# Side-chain swaps in a minibinder against a glycolipid transfer protein domain

The starting design is a helical minibinder of 94 residues, modelled against helices and loops of its target, a glycolipid transfer protein domain-containing protein from flowering plants (Mesangiospermae).

Target: MKRSRDMEKRSEINSAIEELSMLVIVKPEGNHKIAHIPTKPFLSLCYLVLQVIDKIGPTMAVLRQDVSQNIKRLEVMHELNPSMNSNLVEILKSEATKGKARKRSSCSKAFLWLTRSLDFSSALLQSLENDPKKDLEQIVQECYDATLSPWHGWISSAAFRVAKKLVPDSKTLMDLLKEKDENCETLKEKMQILVSLLVPFLEDVHCILKIYNLDRIKST

Starting design: NPELEAMTPEQKQRQAHRLFTVMYGYYKELVEDNGGSVNVDYSGWTRAQMYFWAEDKFSELAAKYPDNPKVQHVAKEVLDILDDEDFQKFFGVL

The two are predicted to dock like this:
């Protein structure tokens, strides 16, 4: 029996645009912005990164494991009390108040490393859009140097050196990101929209991380 | 290496497992690309077991496929890591 149909196969790009539209960091309160990062849409966005990693294959095994563990840590916290843990900023505040933000298994560190994974993803999307003919290994190296490398120790750097040797070519990666029957021009337009939402969101997230003194934590 | 000297045995085991998982994934991909299969449960391995397995398997793979650029490039990076004195100490084989 054939499956009843090929369900709509929505690209991770389209799904990311939808999730980012729900990630409203700012709520007005007089003259101030109130930091609000809805837990579920943020985790859904991170899960889309994981889905793309899975399409690339086993070459991203360490990054996949890291992303998955950090998602799970925040999911467990959210599931314990969804109403109380619906705002990631409140989770950060709670851990800061309790002196637990820098613990190895903290939600604050999980959020930080997921944000850094999104930094890498954002840099990658921008480079693919701007230099579509550039060698993907070189793009990945430059994106890594700009986003993750400052926070990695020598072991993670060695893992990255091996990982970059098996990245697919740029055309193959772009084909993985396309919807069925989508042309390159439509994909590039969607990438531009995604970047236009993702960059300001990450800027706001990094401001929040800096407020909580999390922005410079390195891998151990 | 101050980072290495600061690591507890538990940190070394965790980080070795992470790095080995990357190496194993690449080995598996390269073997499968060339028509083979591999399925190894390394969850209980010591750091030295991980080291010697990777050295042996990537050396063997590079020798078997001397004209495959993908195999040669990946094997070189892995074997260069394993030939480094700090990594040998990290895996507990030096």
């Amino acid at each position: 029996m054939k499956r009843s149909r090929d369900m709509e196969k929505r690209s991770e790009i389209n799904s990311a645009i939808e999730e980012l539209s729900m990630l409203v960091i700012v709520k007005p309160e007089g003259n101030h912005k109130i930091a609000h990062i809805p837990t579920k849409p943020f985790l859904s966005l991170c899960y889309l990164v994981l889905q793309v990693i899975d399409k690339i294959g086993p070459t991203m095994a360490v990054l996949r494991q890291d992303v998955s563990q950090n998602i799970k840590r925040l999911e467990v916290m959210h599931e314990l009390n969804p109403s109380m843990n619906s705002n990631l900023v409140e989770i950060l505040k709670s851990e800061a108040t309790k002196g637990k933000a820098r613990k190895r298994s903290s939600c604050s560190k999980a959020f930080l490393w997921l944000t850094r994974s999104l930094d890498f993803s954002s840099a990658l999307l921008q480079s693919l859009e701007n230099d579509p003919k550039k060698d993907l290994e070189q793009i990945v190296q430059e994106c890594y140097d700009a986003t993750l490398s400052p926070w990695h120790g020598w072991i993670s750097s060695a893992a990255f050196r091996v990982a970059k040797k098996l990245v697919p070519d740029s055309k193959t990666l772009m084909d993985l990101l396309k919807e069925k029957d989508e042309n390159c021009e439509t994909l590039k337009e969607k990438m531009q929209i995604l970047v236009s939402l993702l960059v300001p969101f990450l800027e706001d997230v990094h401001c929040i991380l800096k407020i909580y003194n999390l922005d410079r934590i390195k891998s151990t | 290496n101050p980072e290495l000297e600061a690591m507890t045995p538990e940190q070394k085991q965790r980080q070795a497992h992470r790095l080995f998982t990357v190496m194993y994934g690449y080995y598996k991909e390269l073997v499968e690309d060339n028509g083979g299969s591999v399925n190894v449960d390394y969850s209980g391995w010591t750091r030295a077991q991980m080291y010697f397995w990777a050295e042996d398997k990537f050396s063997e793979l590079a020798a078997k496929y001397p004209d495959n650029p993908k195999v040669q490039h990946v094997a070189k990076e892995v074997l260069d890591i394993l030939d480094d004195e700090d990594f040998q100490k990290f895996f507990g084989v030096l």

Binder helices 1 and 5 gather around target Trp154, while helices 2 and 4 cover a largely nonpolar stretch including target Ile155, Val162 and Leu166. All structures and binding outcomes here are computed, not measured. Each step alters the parent, the best design so far.

## Step 1: p.Gln15Leu

In binder helix 2, Gln15 rests on target Ile155 and hydrogen-bonds to the backbone of target Thr220. What does leucine do here?

Predicted affinity is about the same, and the parent stays. Leu15 touches both residues, so nonpolar contact may offset the lost bond.

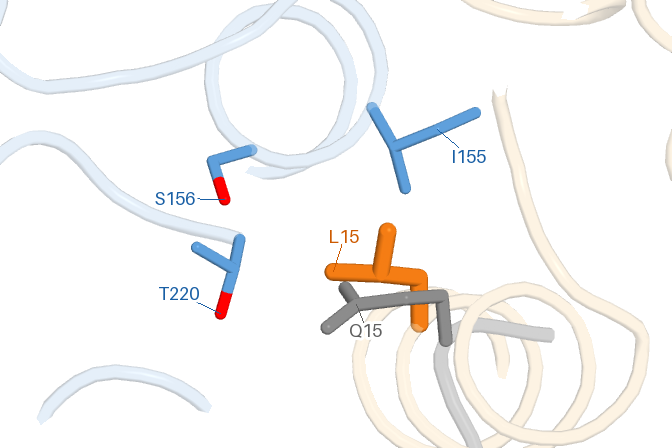
p.Gln15Leu by target Ile155, Ser156 and Thr220, with the old side chain gray, the new orange and target residues blue. Throughout, dashed lines are the polar contacts of just the one model drawn; the text follows the consensus of the predictions, so the two can differ.

## Step 2: p.Phe87Met

Binder Phe87, in helix 5, lies against target Trp154, Ile155 and Ala158. How does methionine compare?

Predicted affinity increases, making this the new parent. Met87 keeps target Trp154 and Ile155 but leaves Ala158. A flexible chain may fit here more easily than a rigid ring.

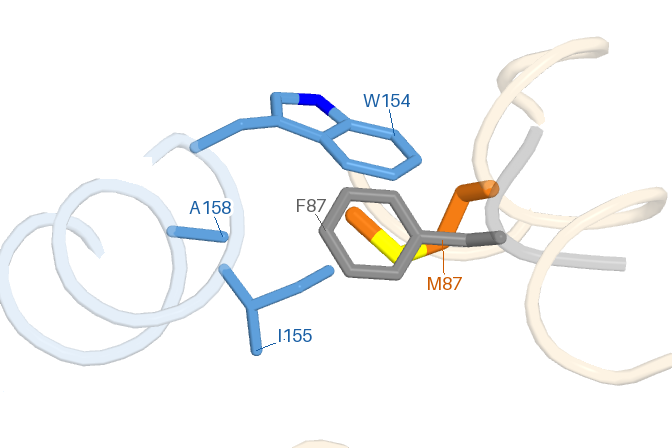
p.Phe87Met with target Trp154, Ile155 and Ala158.

## Step 3: p.Leu19Thr and p.Glu77Trp

Binder Leu19 (helix 2) covers target Ile155, Ala158 and Ala159. Binder Glu77 (helix 4) touches target Arg161, Val162 and Lys165, forming a salt bridge with the arginine. What if they become threonine and tryptophan?

Predicted affinity is far lower, and both swaps are dropped. The binder shifts: Thr19 only grazes target Ile155, while Trp77 meets target Val62, Val162, Ala163, Leu166 and the Ala159 backbone. Lost packing, lost charge pairing or added bulk could each be responsible.

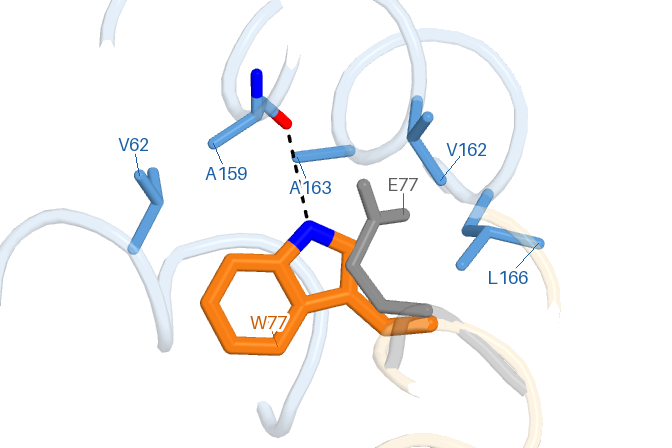
p.Glu77Trp, with the old binder overlaid on the new pose, near target Val62, Ala159, Val162 and Leu166.

## Step 4: p.Asp86Ser

Binder Asp86, in helix 5, leans on target Trp154. What follows from serine?

Predicted affinity decreases, so aspartate stays. Ser86 still touches the tryptophan, and the contacts offer no clear explanation.

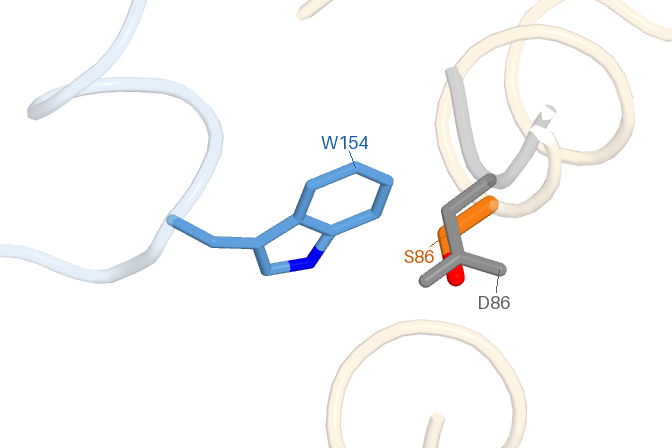
p.Asp86Ser beside target Trp154.

## Step 5: p.Thr8Ser

Binder Thr8 sits in a loop without lasting target contact. Does serine make a difference?

Predicted affinity is essentially unchanged, and the parent remains. Ser8 also stays off the target, probably explaining the indifference.

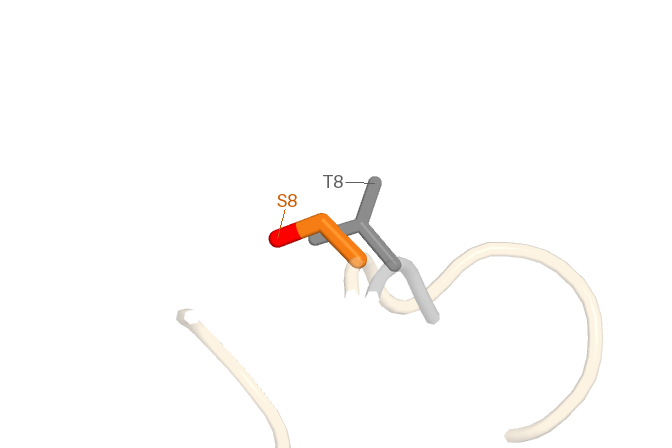
p.Thr8Ser, with no target residue near enough to draw.

## Step 6: p.Asp86Tyr and p.Phe90Trp

In binder helix 5, Asp86 and Phe90 both touch target Trp154, and Phe90 also meets target Ile155. How do tyrosine and tryptophan fare?

Predicted affinity decreases sharply, and neither is kept. The binder cannot be placed reliably, so its contacts are unknown. Crowding by either larger side chain is one possibility.

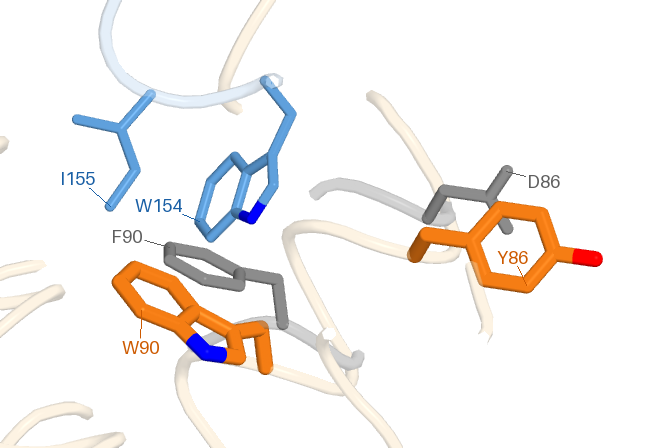
p.Asp86Tyr and p.Phe90Trp with target Trp154 and Ile155.

## Step 7: p.Gln11Glu and p.Gln15Glu

In binder helix 2, Gln11 brushes target Thr220, while Gln15 bonds to that residue's backbone and touches target Ile155. What happens with two glutamates?

Predicted affinity is lower, so the parent stands. Glu11 still brushes target Thr220, and Glu15 keeps target Ile155 but loses the hydrogen bond. This pair alone cannot show which swap matters.

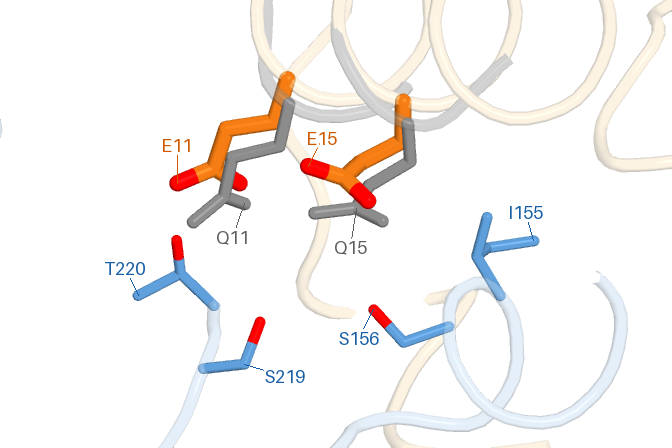
p.Gln11Glu and p.Gln15Glu near target Ile155 and Thr220.

## Step 8: p.Gln11Tyr

Binder Gln11 hardly reaches target Thr220. What does tyrosine change?

Predicted affinity decreases, and glutamine is retained. Tyr11 lies against target Thr220 and bonds to its backbone, while binder Gln15 loses its own bond there. Step 1 tolerates that loss, so the cause is unclear.

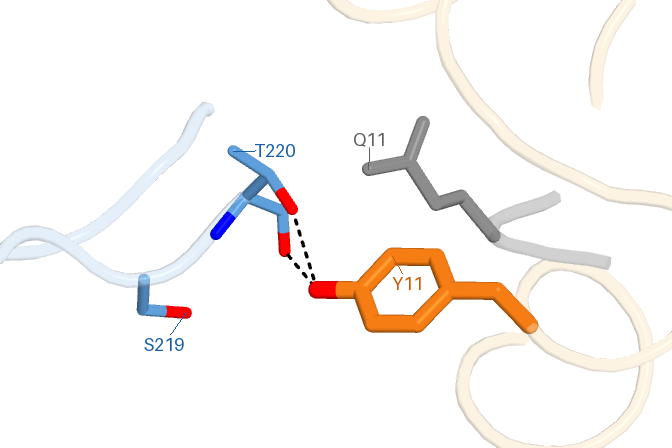
p.Gln11Tyr beside target Ser219 and Thr220.

## Step 9: p.Leu4Met and p.Gln15Phe

Binder Leu4, in helix 1, touches target Trp154, and binder Gln15 spans target Ile155 and Thr220. How do methionine and phenylalanine compare?

The pair has lower predicted affinity and is set aside. Both positions keep their partners, though Phe15 cannot form the side-chain hydrogen bond. Either replacement might fit less well.

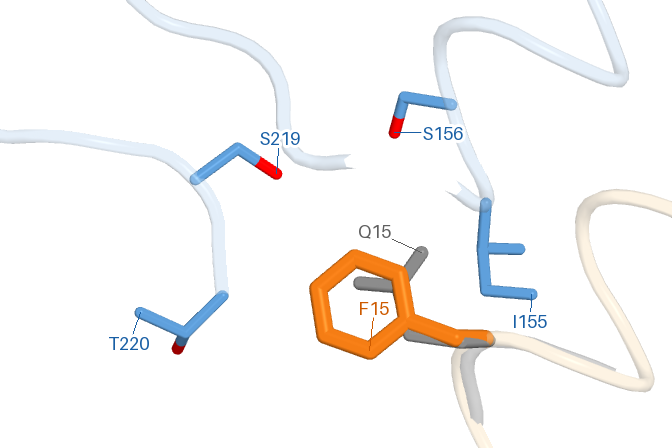
p.Gln15Phe with target Ile155, Ser156, Ser219 and Thr220.

## Step 10: p.Arg14Tyr

Binder Arg14, in helix 2, sits against target Arg104, another positive charge. What does neutral tyrosine bring?

Predicted affinity is lower, and arginine stays. Tyr14 only skims target Asp66 and Gln69, and binder Glu29 leaves target Pro58. Lost packing may outweigh any relief from repulsion.

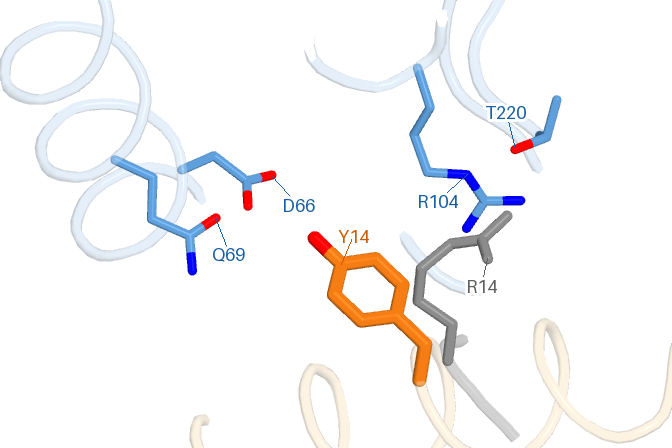
p.Arg14Tyr among target Asp66, Gln69, Arg104 and Thr220.

## Step 11: p.Glu77Asp

Binder Glu77 pairs with target Arg161 and touches target Val162 and Lys165. What if aspartate carries the charge?

Predicted affinity decreases, leaving the parent in place. Asp77 forms a salt bridge with target Lys165 but loses the other two partners, suggesting that reach matters as well as charge.

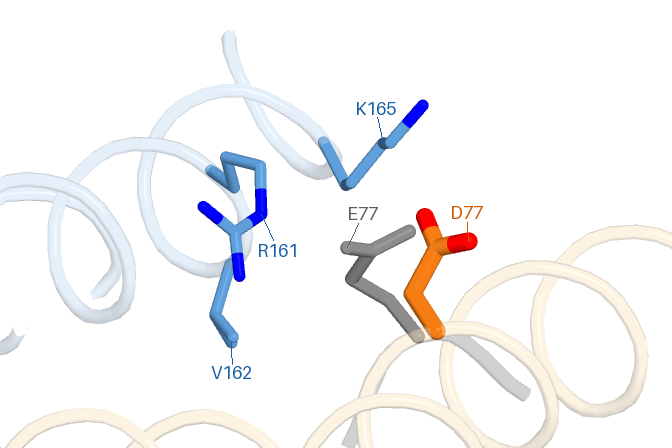
p.Glu77Asp with target Arg161, Val162 and Lys165.

## Step 12: p.Gly25Leu

Binder Gly25, in helix 2, makes no consistent target contact. What comes of leucine?

Predicted affinity is higher, and the swap is carried forward. Leu25 lightly touches target Pro58 and Ala61. Elsewhere, binder Val22 reaches target Ala163, and binder His73 hydrogen-bonds to target Glu137. Replacing flexible glycine may steady the helix.

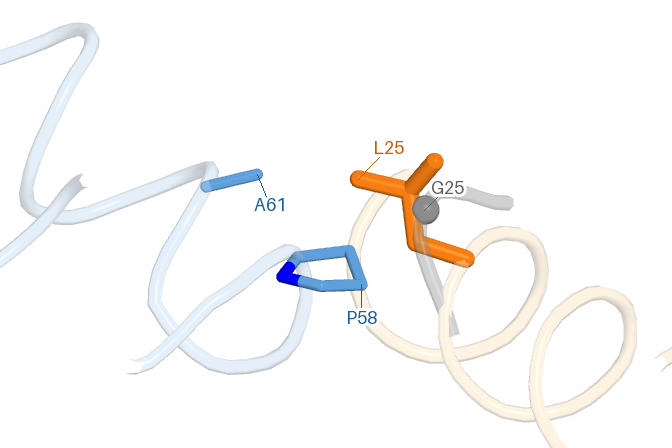
p.Gly25Leu beside target Pro58 and Ala61.

## Step 13: p.Tyr26Ala and p.Glu29Lys

Binder Tyr26, in helix 2, contacts target Thr59, Val162, Ala163 and Leu166, bonding to the Thr59 and Ala163 backbones. Binder Glu29, a turn along, touches target Pro58 and Leu166. What do alanine and lysine do?

Predicted affinity increases greatly, and both join the parent. Ala26 makes only faint contact, Lys29 keeps the glutamate's partners, and binder Arg18 and Val22 gain target Val62 and Ala159, respectively. Removing the ring may let the helix settle, or the charge reversal may help; their effects are not separated.

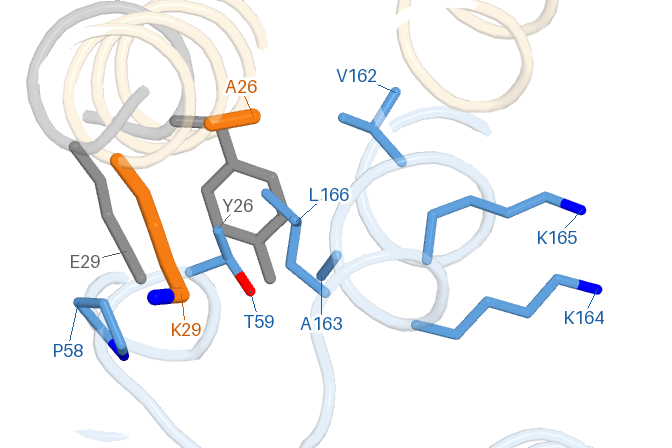
p.Tyr26Ala and p.Glu29Lys near target Pro58, Thr59, Val162, Ala163 and Leu166.

## Step 14: p.Gln15Asn

Binder Gln15 still touches target Ile155 and bonds to target Thr220. Does a shorter amide matter?

Predicted affinity holds about level, and the parent stays. Asn15 keeps only target Ile155, suggesting the bond is dispensable.

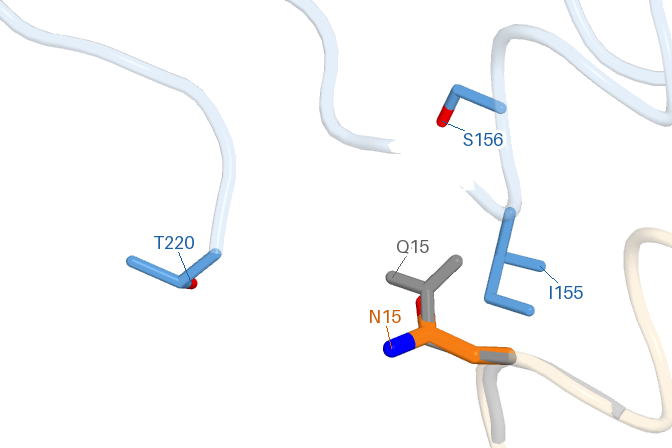
p.Gln15Asn with target Ile155, Ser156 and Thr220.

## Step 15: p.Ile81Val

Binder Ile81, in helix 4, rests on target Ala158 and Arg161. How does the smaller valine do?

There is little change in predicted affinity, so isoleucine remains. Val81 merely grazes those residues and target Val162, so close packing here seems unnecessary.

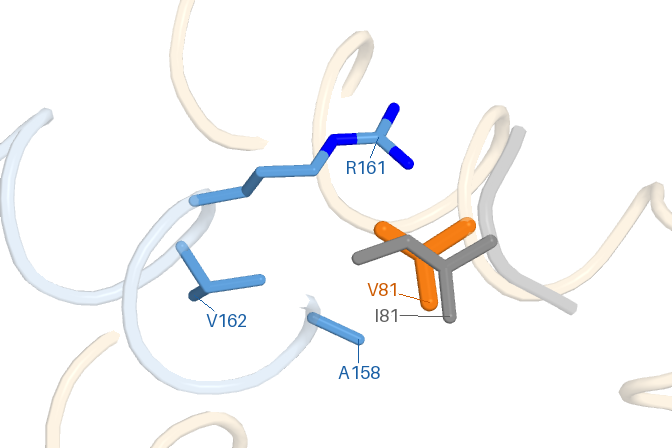
p.Ile81Val beside target Ala158, Arg161 and Val162.

## Step 16: p.Arg18Asn

Binder Arg18, in helix 2, touches target Val62 and forms a salt bridge with target Asp66. What follows from asparagine?

Predicted affinity is similar, and the parent is kept. Asn18 retains target Val62 without the bridge, which may add little or be offset by a new bond from binder Arg14 to target Thr220.

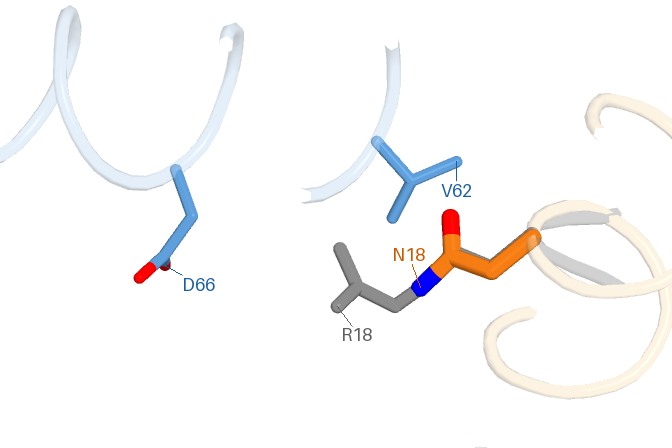
p.Arg18Asn with target Val62 and Asp66.

## Step 17: p.Gln15Glu

What happens when binder Gln15, against target Ile155 and Thr220, becomes glutamate on its own?

Predicted affinity scarcely moves, and glutamine stays. Glu15 keeps target Ile155 and loses the hydrogen bond. This points toward binder Glu11 as the liability in step 7, although the parent differs.

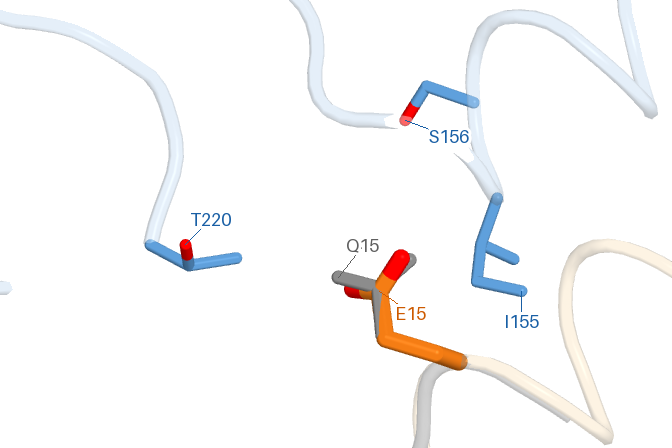
p.Gln15Glu near target Ile155, Ser156 and Thr220.

## Step 18: p.Ala48Lys

Binder Ala48, in helix 3, has no persistent target contact. What does lysine do?

Predicted affinity stays much the same, and the swap is not adopted. Lys48 likewise finds no partner on the target.

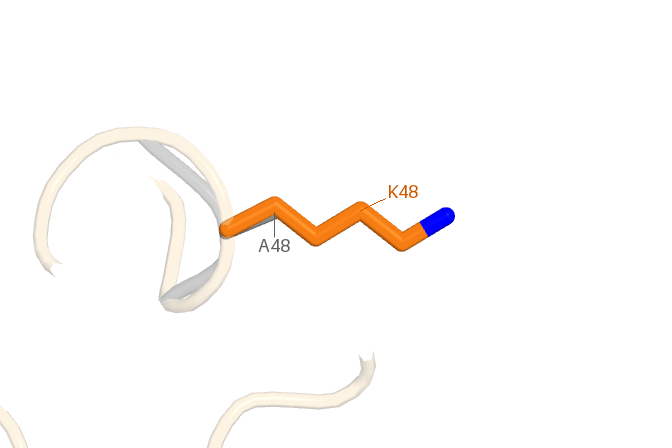
p.Ala48Lys, with no target residue within drawing range.

## What the target wants from a binder

The best design comes from step 13 and carries p.Gly25Leu, p.Tyr26Ala, p.Glu29Lys and p.Phe87Met. Its predicted affinity is far higher than the starting design's, and its interface is modelled with confidence.

Final design: NPELEAMTPEQKQRQAHRLFTVMYLAYKKLVEDNGGSVNVDYSGWTRAQMYFWAEDKFSELAAKYPDNPKVQHVAKEVLDILDDEDMQKFFGVL

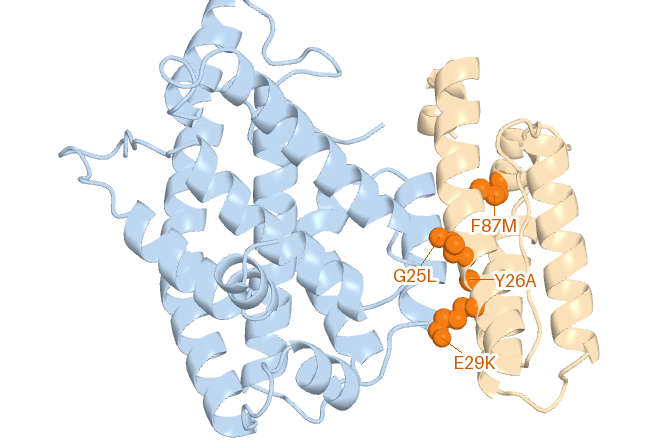
The final complex, with the target pale blue, the binder pale orange and side chains differing from the start as orange spheres.

The predictions favor nonpolar cover for target Trp154 and Ile155, supplied by binder Leu4, Leu19, Met87 and Phe90, with methionine preferred over phenylalanine at 87. Binder Val22, Leu30, Val74 and Val78 extend that cover over target Val162 and Leu166, though these positions are untested.

On the binder, they also favor leucine over glycine at 25, small Ala26 together with Lys29, and a glutamate at 77 that reaches target Arg161. Binder Gln11, Arg14 and Asp86 outperform the replacements tried, while positions 8, 15, 18, 48 and 81 tolerate the single swaps made there.

The predictions argue against shortening binder Glu77, pairing a small polar residue at 19 with a bulky one at 77, and enlarging 86 and 90 together beside target Trp154.